# Mutations in a minibinder against a Halococcus Gyd domain protein

The target was a Gyd domain protein from Halococcus.

Target sequence: MQTWLSLVEADGAEFQDLQELASLWGDINLEVEELDAEMIDTYALLGRFDFLLVFEAPDRDTVFELSLAAERHGLDMTTMEGVPIEHFGHLIDE

Starting binder sequence: GYMRDLERIRGDHARKVAALEPKIAVARARVRELHVRVKAGEPGAPQQSLAAQRELMRLRRQVHDLDLERDRLLAEARRRERAARARQ

This is the structural model for those sequences.
């Protein structure tokens, strides 16, 4: 399982209502579980992007499928693979 | 020796993860239950659902941290084995 980080933009003026927010993230949680991915952290952001997601997924195909699912809910994901900073320390400290 | 260290590291990890699995199963069920109530429009369900999702993620984060600890300990064990072989 690899760690992925996604910056998310939502279409329109969407998230002033707890009902809509809970409905959206509940639906996303179901999509994630069907794809053998696991949501690790979710943050609402101030500024250009609306959310930051941290999740685990086994490969790029799963990330691609999750991105397609998010688009069906009006979310545009910009996703990158993350590695812990300590990983670079292992490579340099060898 | 080295192989026993690997077995211990992996075994400790497996036991700790297994202890979290029932809690994660309960948290997943709670999130699914609350999602149904959110869709039904039940007052208060949105806040409860978001809190339940946060709890599920908290438990999954613990598994994630255990995975990282295992990987660190395995890397350390490999370094010790290489150093020991270099002195022979």
């Amino acid at each position: 399982m690899q760690t992925w980080l996604s910056l998310v933009e939502a279409d329109g003026a969407e998230f002033q209502d707890l009902q809509e927010l809970a409905s959206l993230w509940g639906d996303i949680n179901l999509e994630v579980e069907e794809l053998d991915a696991e949501m690790i952290d979710t943050y609402a952001l101030l500024g250009r992007f609306d959310f930051l997601l941290v999740f685990e997924a086994p490969d790029r195909d799963t990330v691609f499928e999750l991105s397609l699912a998010a688009e069906r809910h009006g979310l545009d994901m910009t996703t990158m693979e993350g590695v812990p900073i300590e990983h670079f320390g292992h490579l340099i400290d060898e | 020796g080295y192989m026993r260290d690997l077995e211990r590291i992996r075994g400790d990890h497996a036991r700790k993860v297994a202890a979290l699995e029932p809690k994660i199963a309960v948290a997943r069920a709670r999130v699914r239950e609350l999602h149904v109530r959110v869709k039904a429009g039940e007052p208060g369900a949105p806040q409860q659902s978001l809190a339940a999702q946060r709890e599920l993620m908290r438990l999954r984060r613990q598994v994630h941290d255990l995975d990282l600890e295992r990987d660190r300990l395995l890397a350390e064990a490999r370094r010790r084995e290489r150093a020991a072989r270099a002195r022979q």

All structures and binding outcomes described here were predicted by computation, not measured.

## Trial 1: Gly41→Thr

Gly41→Thr appeared to hurt predicted binding severely, so the starting design remained the parent, the best design so far. The binder's loop glycine had only grazed target Gln19, and the variant could not be placed reliably. The loop may need a backbone shape that glycine adopts more easily.

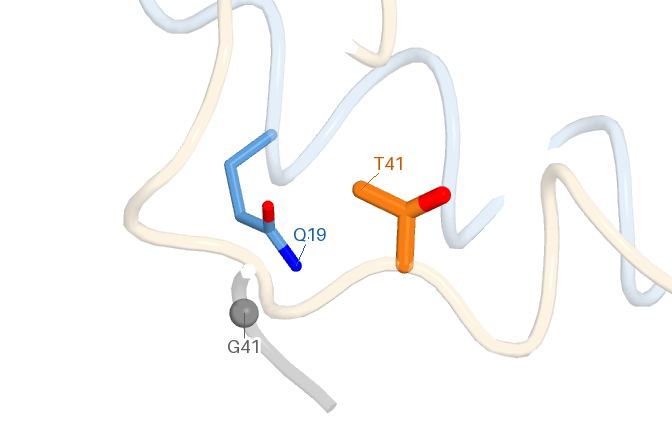
Gly41→Thr near target Gln19, overlaid on the parent's pose, with the old residue gray, the new one orange and target residues blue. Each close-up shows one of several predicted models, with close polar atoms joined by dashes; the text follows the consensus of the predictions, so the two can differ.

## Trial 2: Leu50→Thr and His64→Gln

After Leu50→Thr and His64→Gln, the binder showed a large loss in predicted affinity. Leu50 had rested against target Leu21 and Ala22, while His64 hydrogen-bonded to target Glu56. No dependable complex emerged, leaving each mutation's share unclear.

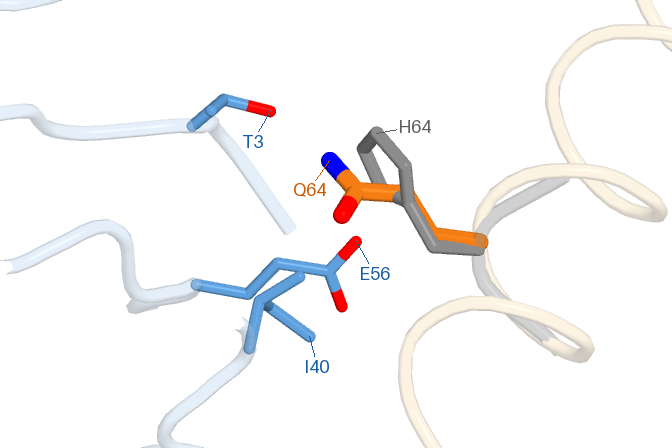
His64→Gln overlaid on the parent's pose, near target Thr3, Ile40 and Glu56.

## Trial 3: Leu50→Lys and Arg82→Tyr

With Leu50→Lys and Arg82→Tyr, modelled binding weakened sharply, and the binder's placement became uncertain. Arg82 had scarcely reached target Glu94, so a charge beside the target's nonpolar Leu21 and Ala22 was the likelier cause.

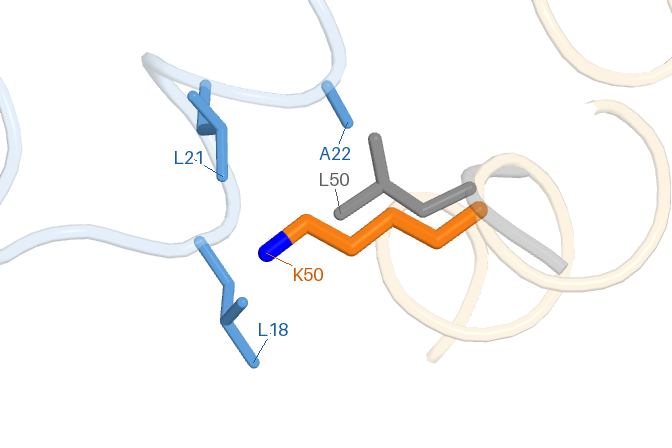
Leu50→Lys overlaid on the parent's pose, near target Leu18, Leu21 and Ala22.

## Trial 4: Val38→Ile and Arg79→Tyr

Val38→Ile and Arg79→Tyr rendered the binder less potent in predicted binding. Val38 had fitted against target Ala22 and Ser23 and made a backbone hydrogen bond to Gln19, whereas Arg79 only brushed target His90. Isoleucine may have crowded the target helix, but the model was too uncertain to show this.

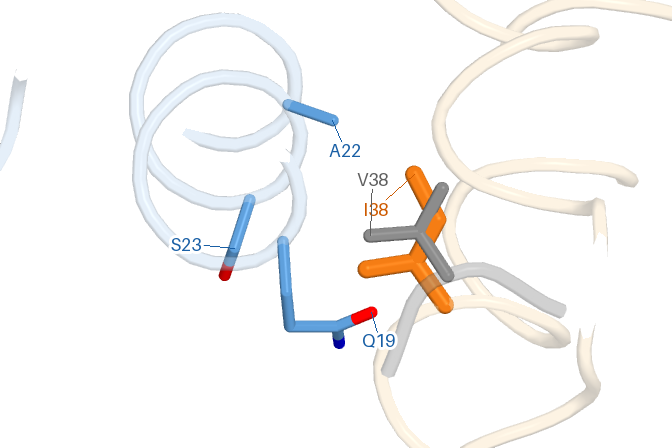
Val38→Ile beside target Gln19, Ala22 and Ser23.

## Trial 5: His35→Leu and Pro46→Met

The His35→Leu and Pro46→Met mutations greatly reduced computed affinity and left no well-defined complex. His35 had lain along target Ser23, Gly26, Asp27 and Leu30, making a hydrogen bond to Asp27 that a leucine side chain cannot form. Pro46 had contacted target Leu18 and Gln19, so either change could have been responsible.

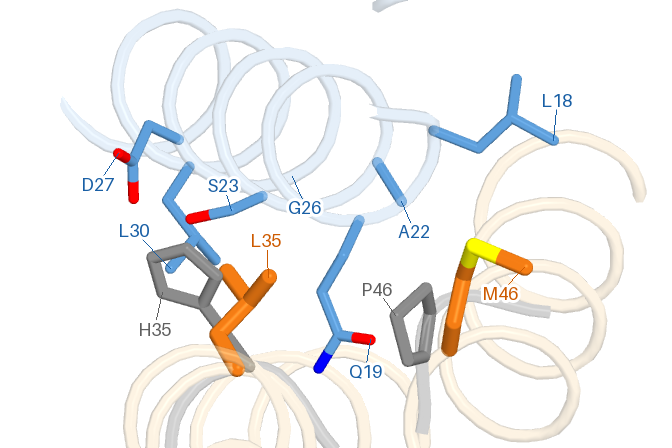
His35→Leu and Pro46→Met with target Leu18, Gln19, Ser23, Asp27 and Leu30.

## Trial 6: Arg28→Tyr

Arg28→Tyr seemed not to matter for predicted binding and was not kept. A salt bridge to target Glu33 gave way to packing against Leu30 and Glu33. Gains elsewhere, including a salt bridge from binder Arg60 to target Glu38, may have offset losses such as the bridge from binder Arg32 to target Glu33.

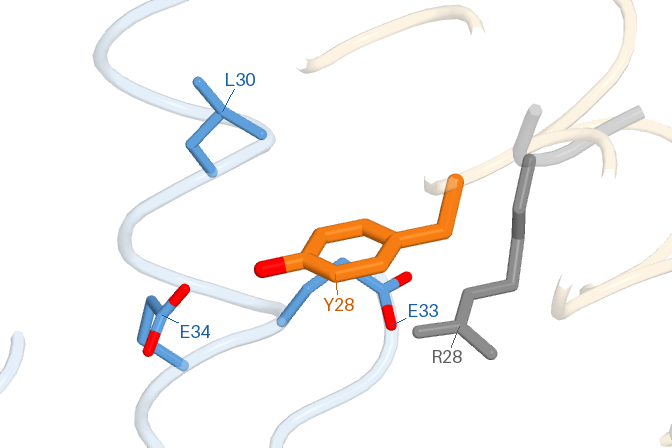
Arg28→Tyr beside target Leu30, Glu33 and Glu34.

## Trial 7: Ser49→Leu and Met57→Gln

After Ser49→Leu and Met57→Gln, predicted affinity fell far below the parent's. Ser49 had lightly touched target Ala22, and Met57 had covered the target strand from Met39 to Thr42. Without a trustworthy structure, the contacts could not explain the loss.

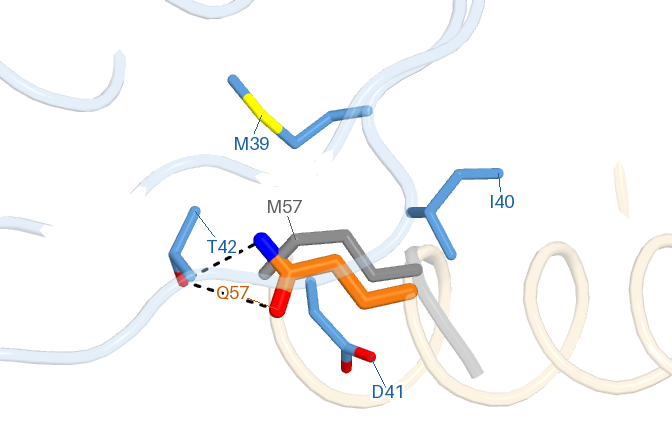
Met57→Gln beside target Met39 to Thr42.

## Trial 8: Leu50→Val and Arg82→Glu

With Leu50→Val and Arg82→Glu, computed binding weakened, and the binding mode was unresolved. Valine may have been too short to pack well against target Leu21 and Ala22, although repulsion between the new glutamate and target Glu94 was also possible.

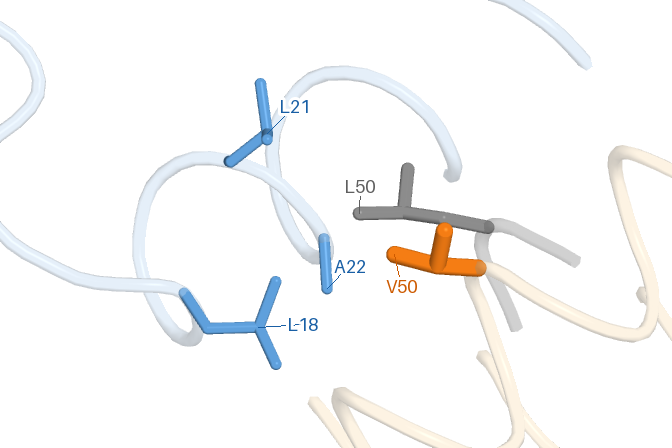
Leu50→Val beside target Leu18, Leu21 and Ala22.

## Trial 9: Arg32→His and Leu50→Tyr

Arg32→His and Leu50→Tyr made the design a weaker predicted binder. His32 hydrogen-bonded to target Glu33 but lacked arginine's salt bridge and its contact with target Leu30. Tyr50 kept leucine's contacts, reached target Leu18 and hydrogen-bonded to the Ala22 backbone, while binder Gln53 lost its packing against target Trp25. The additions apparently did not repay the losses.

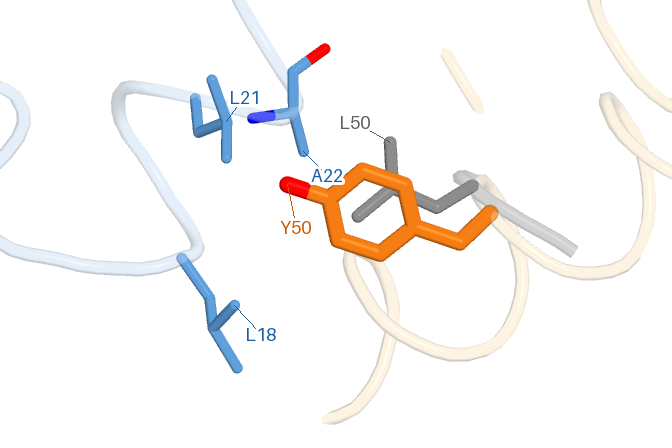
Leu50→Tyr beside target Leu18, Leu21 and Ala22.

## Trial 10: Lys39→Asn and Met57→Ile

The Lys39→Asn and Met57→Ile mutations reduced predicted affinity and left the binder's position in doubt. Lys39 had formed a hydrogen bond to target Ser23 and a salt bridge with Asp27. Neutral asparagine could not keep that bridge, and branched isoleucine may have fitted the target strand poorly.

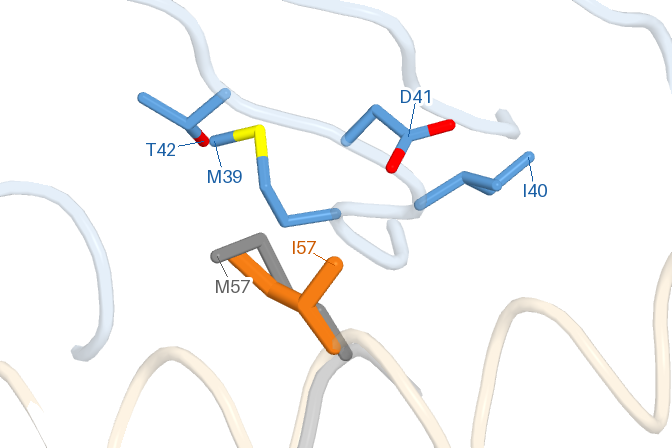
Met57→Ile beside target Met39 to Thr42.

## Trial 11: Pro46→Gln and Ser49→Val

Pro46→Gln with Ser49→Val appeared to hurt modelled binding badly, and no credible complex resulted. Losing proline's fit against target Leu18 and Gln19, or adding bulk near target Ala22, could each have contributed. Both binder positions had featured in earlier losses, also in pairs.

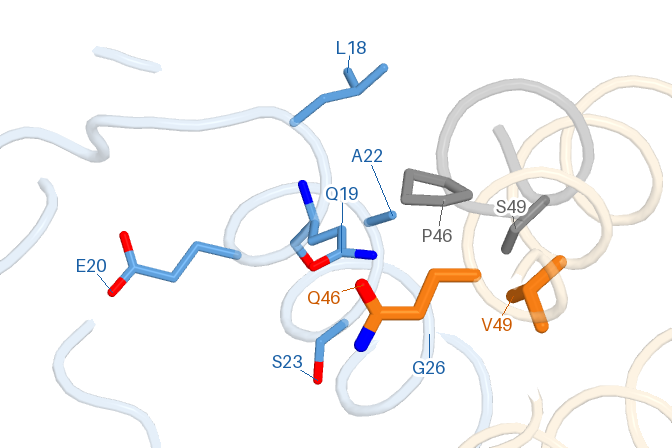
Pro46→Gln and Ser49→Val near target Leu18, Gln19 and Ala22.

## Trial 12: Gln47→Leu and Met57→Gln

After Gln47→Leu and Met57→Gln, the binder gained predicted affinity and became the new parent. Leu47 turned a glancing contact with target Leu18 into hydrophobic packing. Gln57 still lay against target Met39, Ile40 and Asp41, and its amide added hydrogen bonds to the backbone and side chain of Thr42. Binder Arg61 also gained a hydrogen bond to the target's Ile40 backbone.

Neither mutation could be credited alone. The contrast with trial 7 suggested that Ser49→Leu had been harmful there, or that Gln57 needed Leu47.

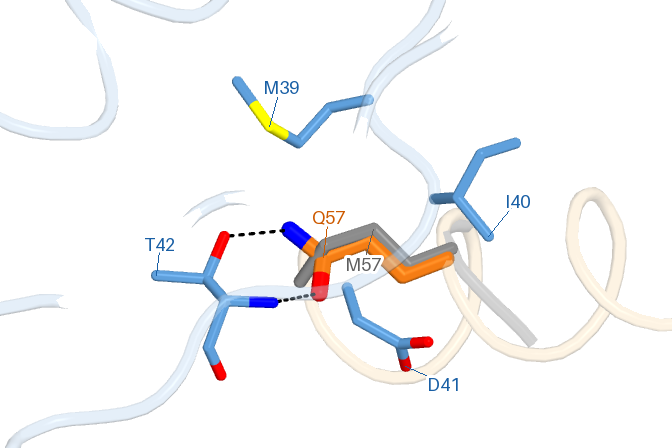
Met57→Gln with target Met39, Ile40, Asp41 and Thr42.

## Trial 13: His64→Gln

With His64→Gln, predicted binding improved, and the mutation was carried forward. Glutamine kept the hydrogen bond to target Glu56, packed against it and also bonded to target Thr3, so its flexible amide probably linked these strand residues better. This pointed to Leu50→Thr as the liability in trial 2, although the parent differed.

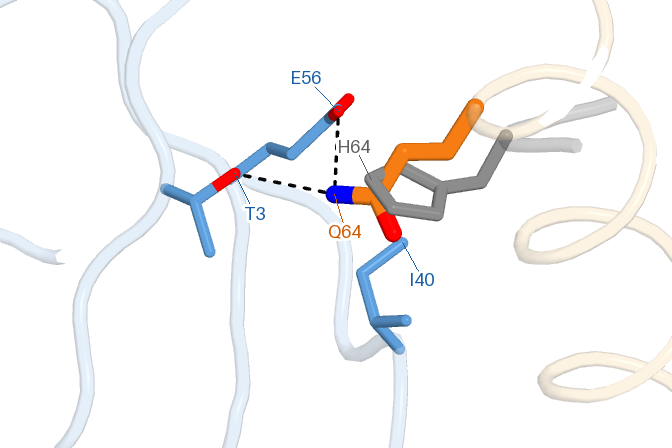
His64→Gln with target Thr3, Ile40 and Glu56.

## Trial 14: Arg28→Asn and His35→Asn

Arg28→Asn and His35→Asn rendered the binder far less potent in modelled binding. Asn28 made a hydrogen bond to target Glu33 in place of the salt bridge. Asn35 touched target Gly26 and bonded to its backbone, but lost Ser23, Asp27 and Leu30. Because Tyr28 had given up the same salt bridge without net cost, the smaller footprint at position 35 was the more plausible cause.

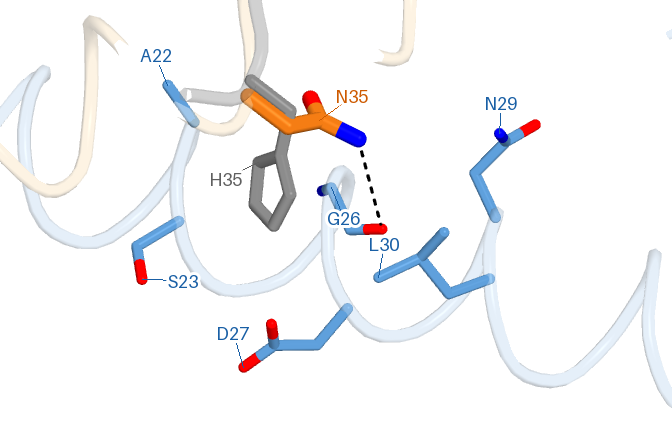
His35→Asn near target Ser23, Gly26, Asp27 and Leu30.

## Trial 15: Arg28→Lys and Arg60→Asn

The Arg28→Lys and Arg60→Asn mutations enhanced computed affinity, and both entered the parent. The two arginines had shared target Glu33 with binder Arg32. Lys28 now paired with target Glu38, and Asn60 hydrogen-bonded to the target's Met39 backbone. Binder Val31 and Arg32 gained packing against target Asn29 and Glu33, respectively. Together, the mutations may have relieved a crowding of positive charge around one glutamate.

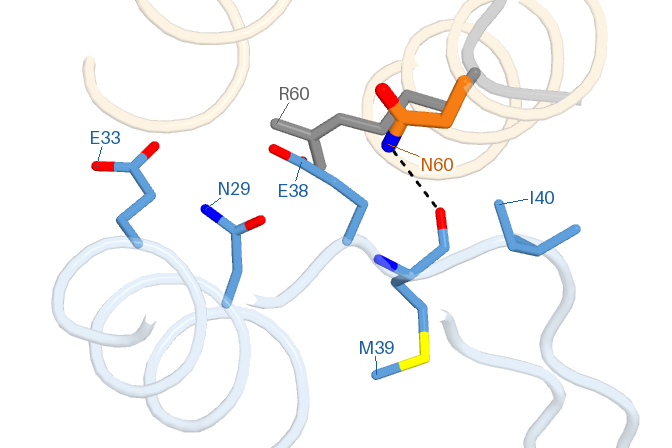
Arg60→Asn near target Glu33, Glu38 and Met39.

## Trial 16: Arg32→Tyr and Ala75→Lys

Arg32→Tyr with Ala75→Lys seemed to damage predicted binding heavily, leaving no reliable placement. Ala75 had made no consistent target contact, so suspicion fell on the loss of Arg32, which had lain against target Leu30 and formed the remaining salt bridge to Glu33.

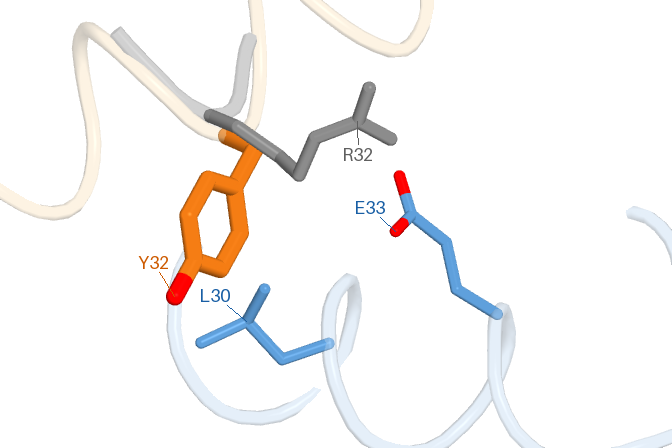
Arg32→Tyr overlaid on the parent's pose, near target Leu30 and Glu33.

## Trial 17: Arg32→Tyr and Gln57→Met

After Arg32→Tyr and Gln57→Met, the binder showed a steep loss in predicted affinity, and the complex was again poorly defined. The repeated loss further implicated Tyr32, though methionine also lacked the amide that had bonded to target Thr42.

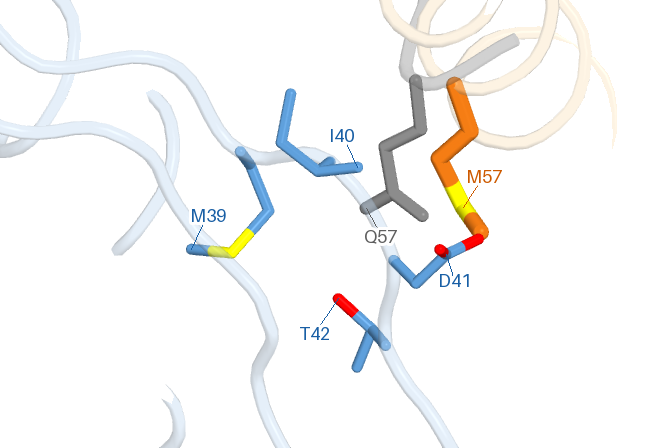
Gln57→Met overlaid on the parent's pose, near target Met39 to Thr42.

## Final design and interface preferences

The best design came from trial 15 and carried Arg28→Lys, Gln47→Leu, Met57→Gln, Arg60→Asn and His64→Gln. It was predicted to bind far better than the starting design, through a confidently modelled interface.

Final binder sequence: GYMRDLERIRGDHARKVAALEPKIAVAKARVRELHVRVKAGEPGAPLQSLAAQRELQRLNRQVQDLDLERDRLLAEARRRERAARARQ

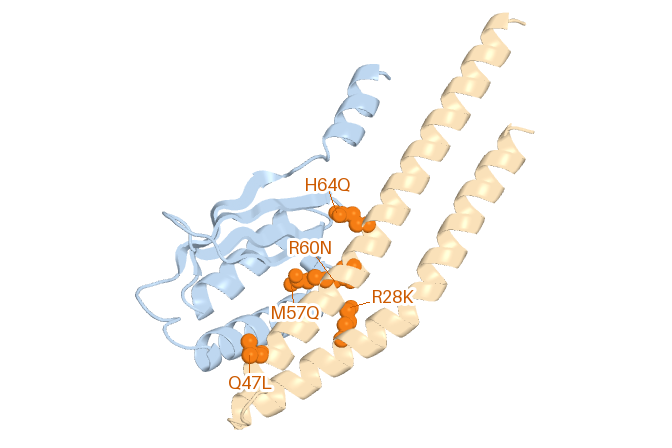
The final complex, with the target pale blue, the binder pale orange and side chains that differ from the start as orange spheres.

Along the target's helical face, the predictions favored compact or aliphatic binder residues (Val38, Pro46, Leu47 and Leu50) around target Leu18, Leu21 and Ala22. Further along, they favored basic or hydrogen-bonding side chains with enough reach: His35 and Lys39 for target Ser23 and Asp27, and Arg32 for target Glu33. At the target's strands, they favored neutral amides, with binder Gln57, Asn60 and Gln64 bonding to backbone and polar groups, flanked by salt bridges from Lys28 and Arg61 to target Glu38 and Asp41.

The predictions disfavored threonine in place of binder Gly41. They also disfavored designs that replaced Arg32, His35, Val38, Lys39, Pro46 or Leu50, or enlarged Ser49, although those changes were only tested in pairs.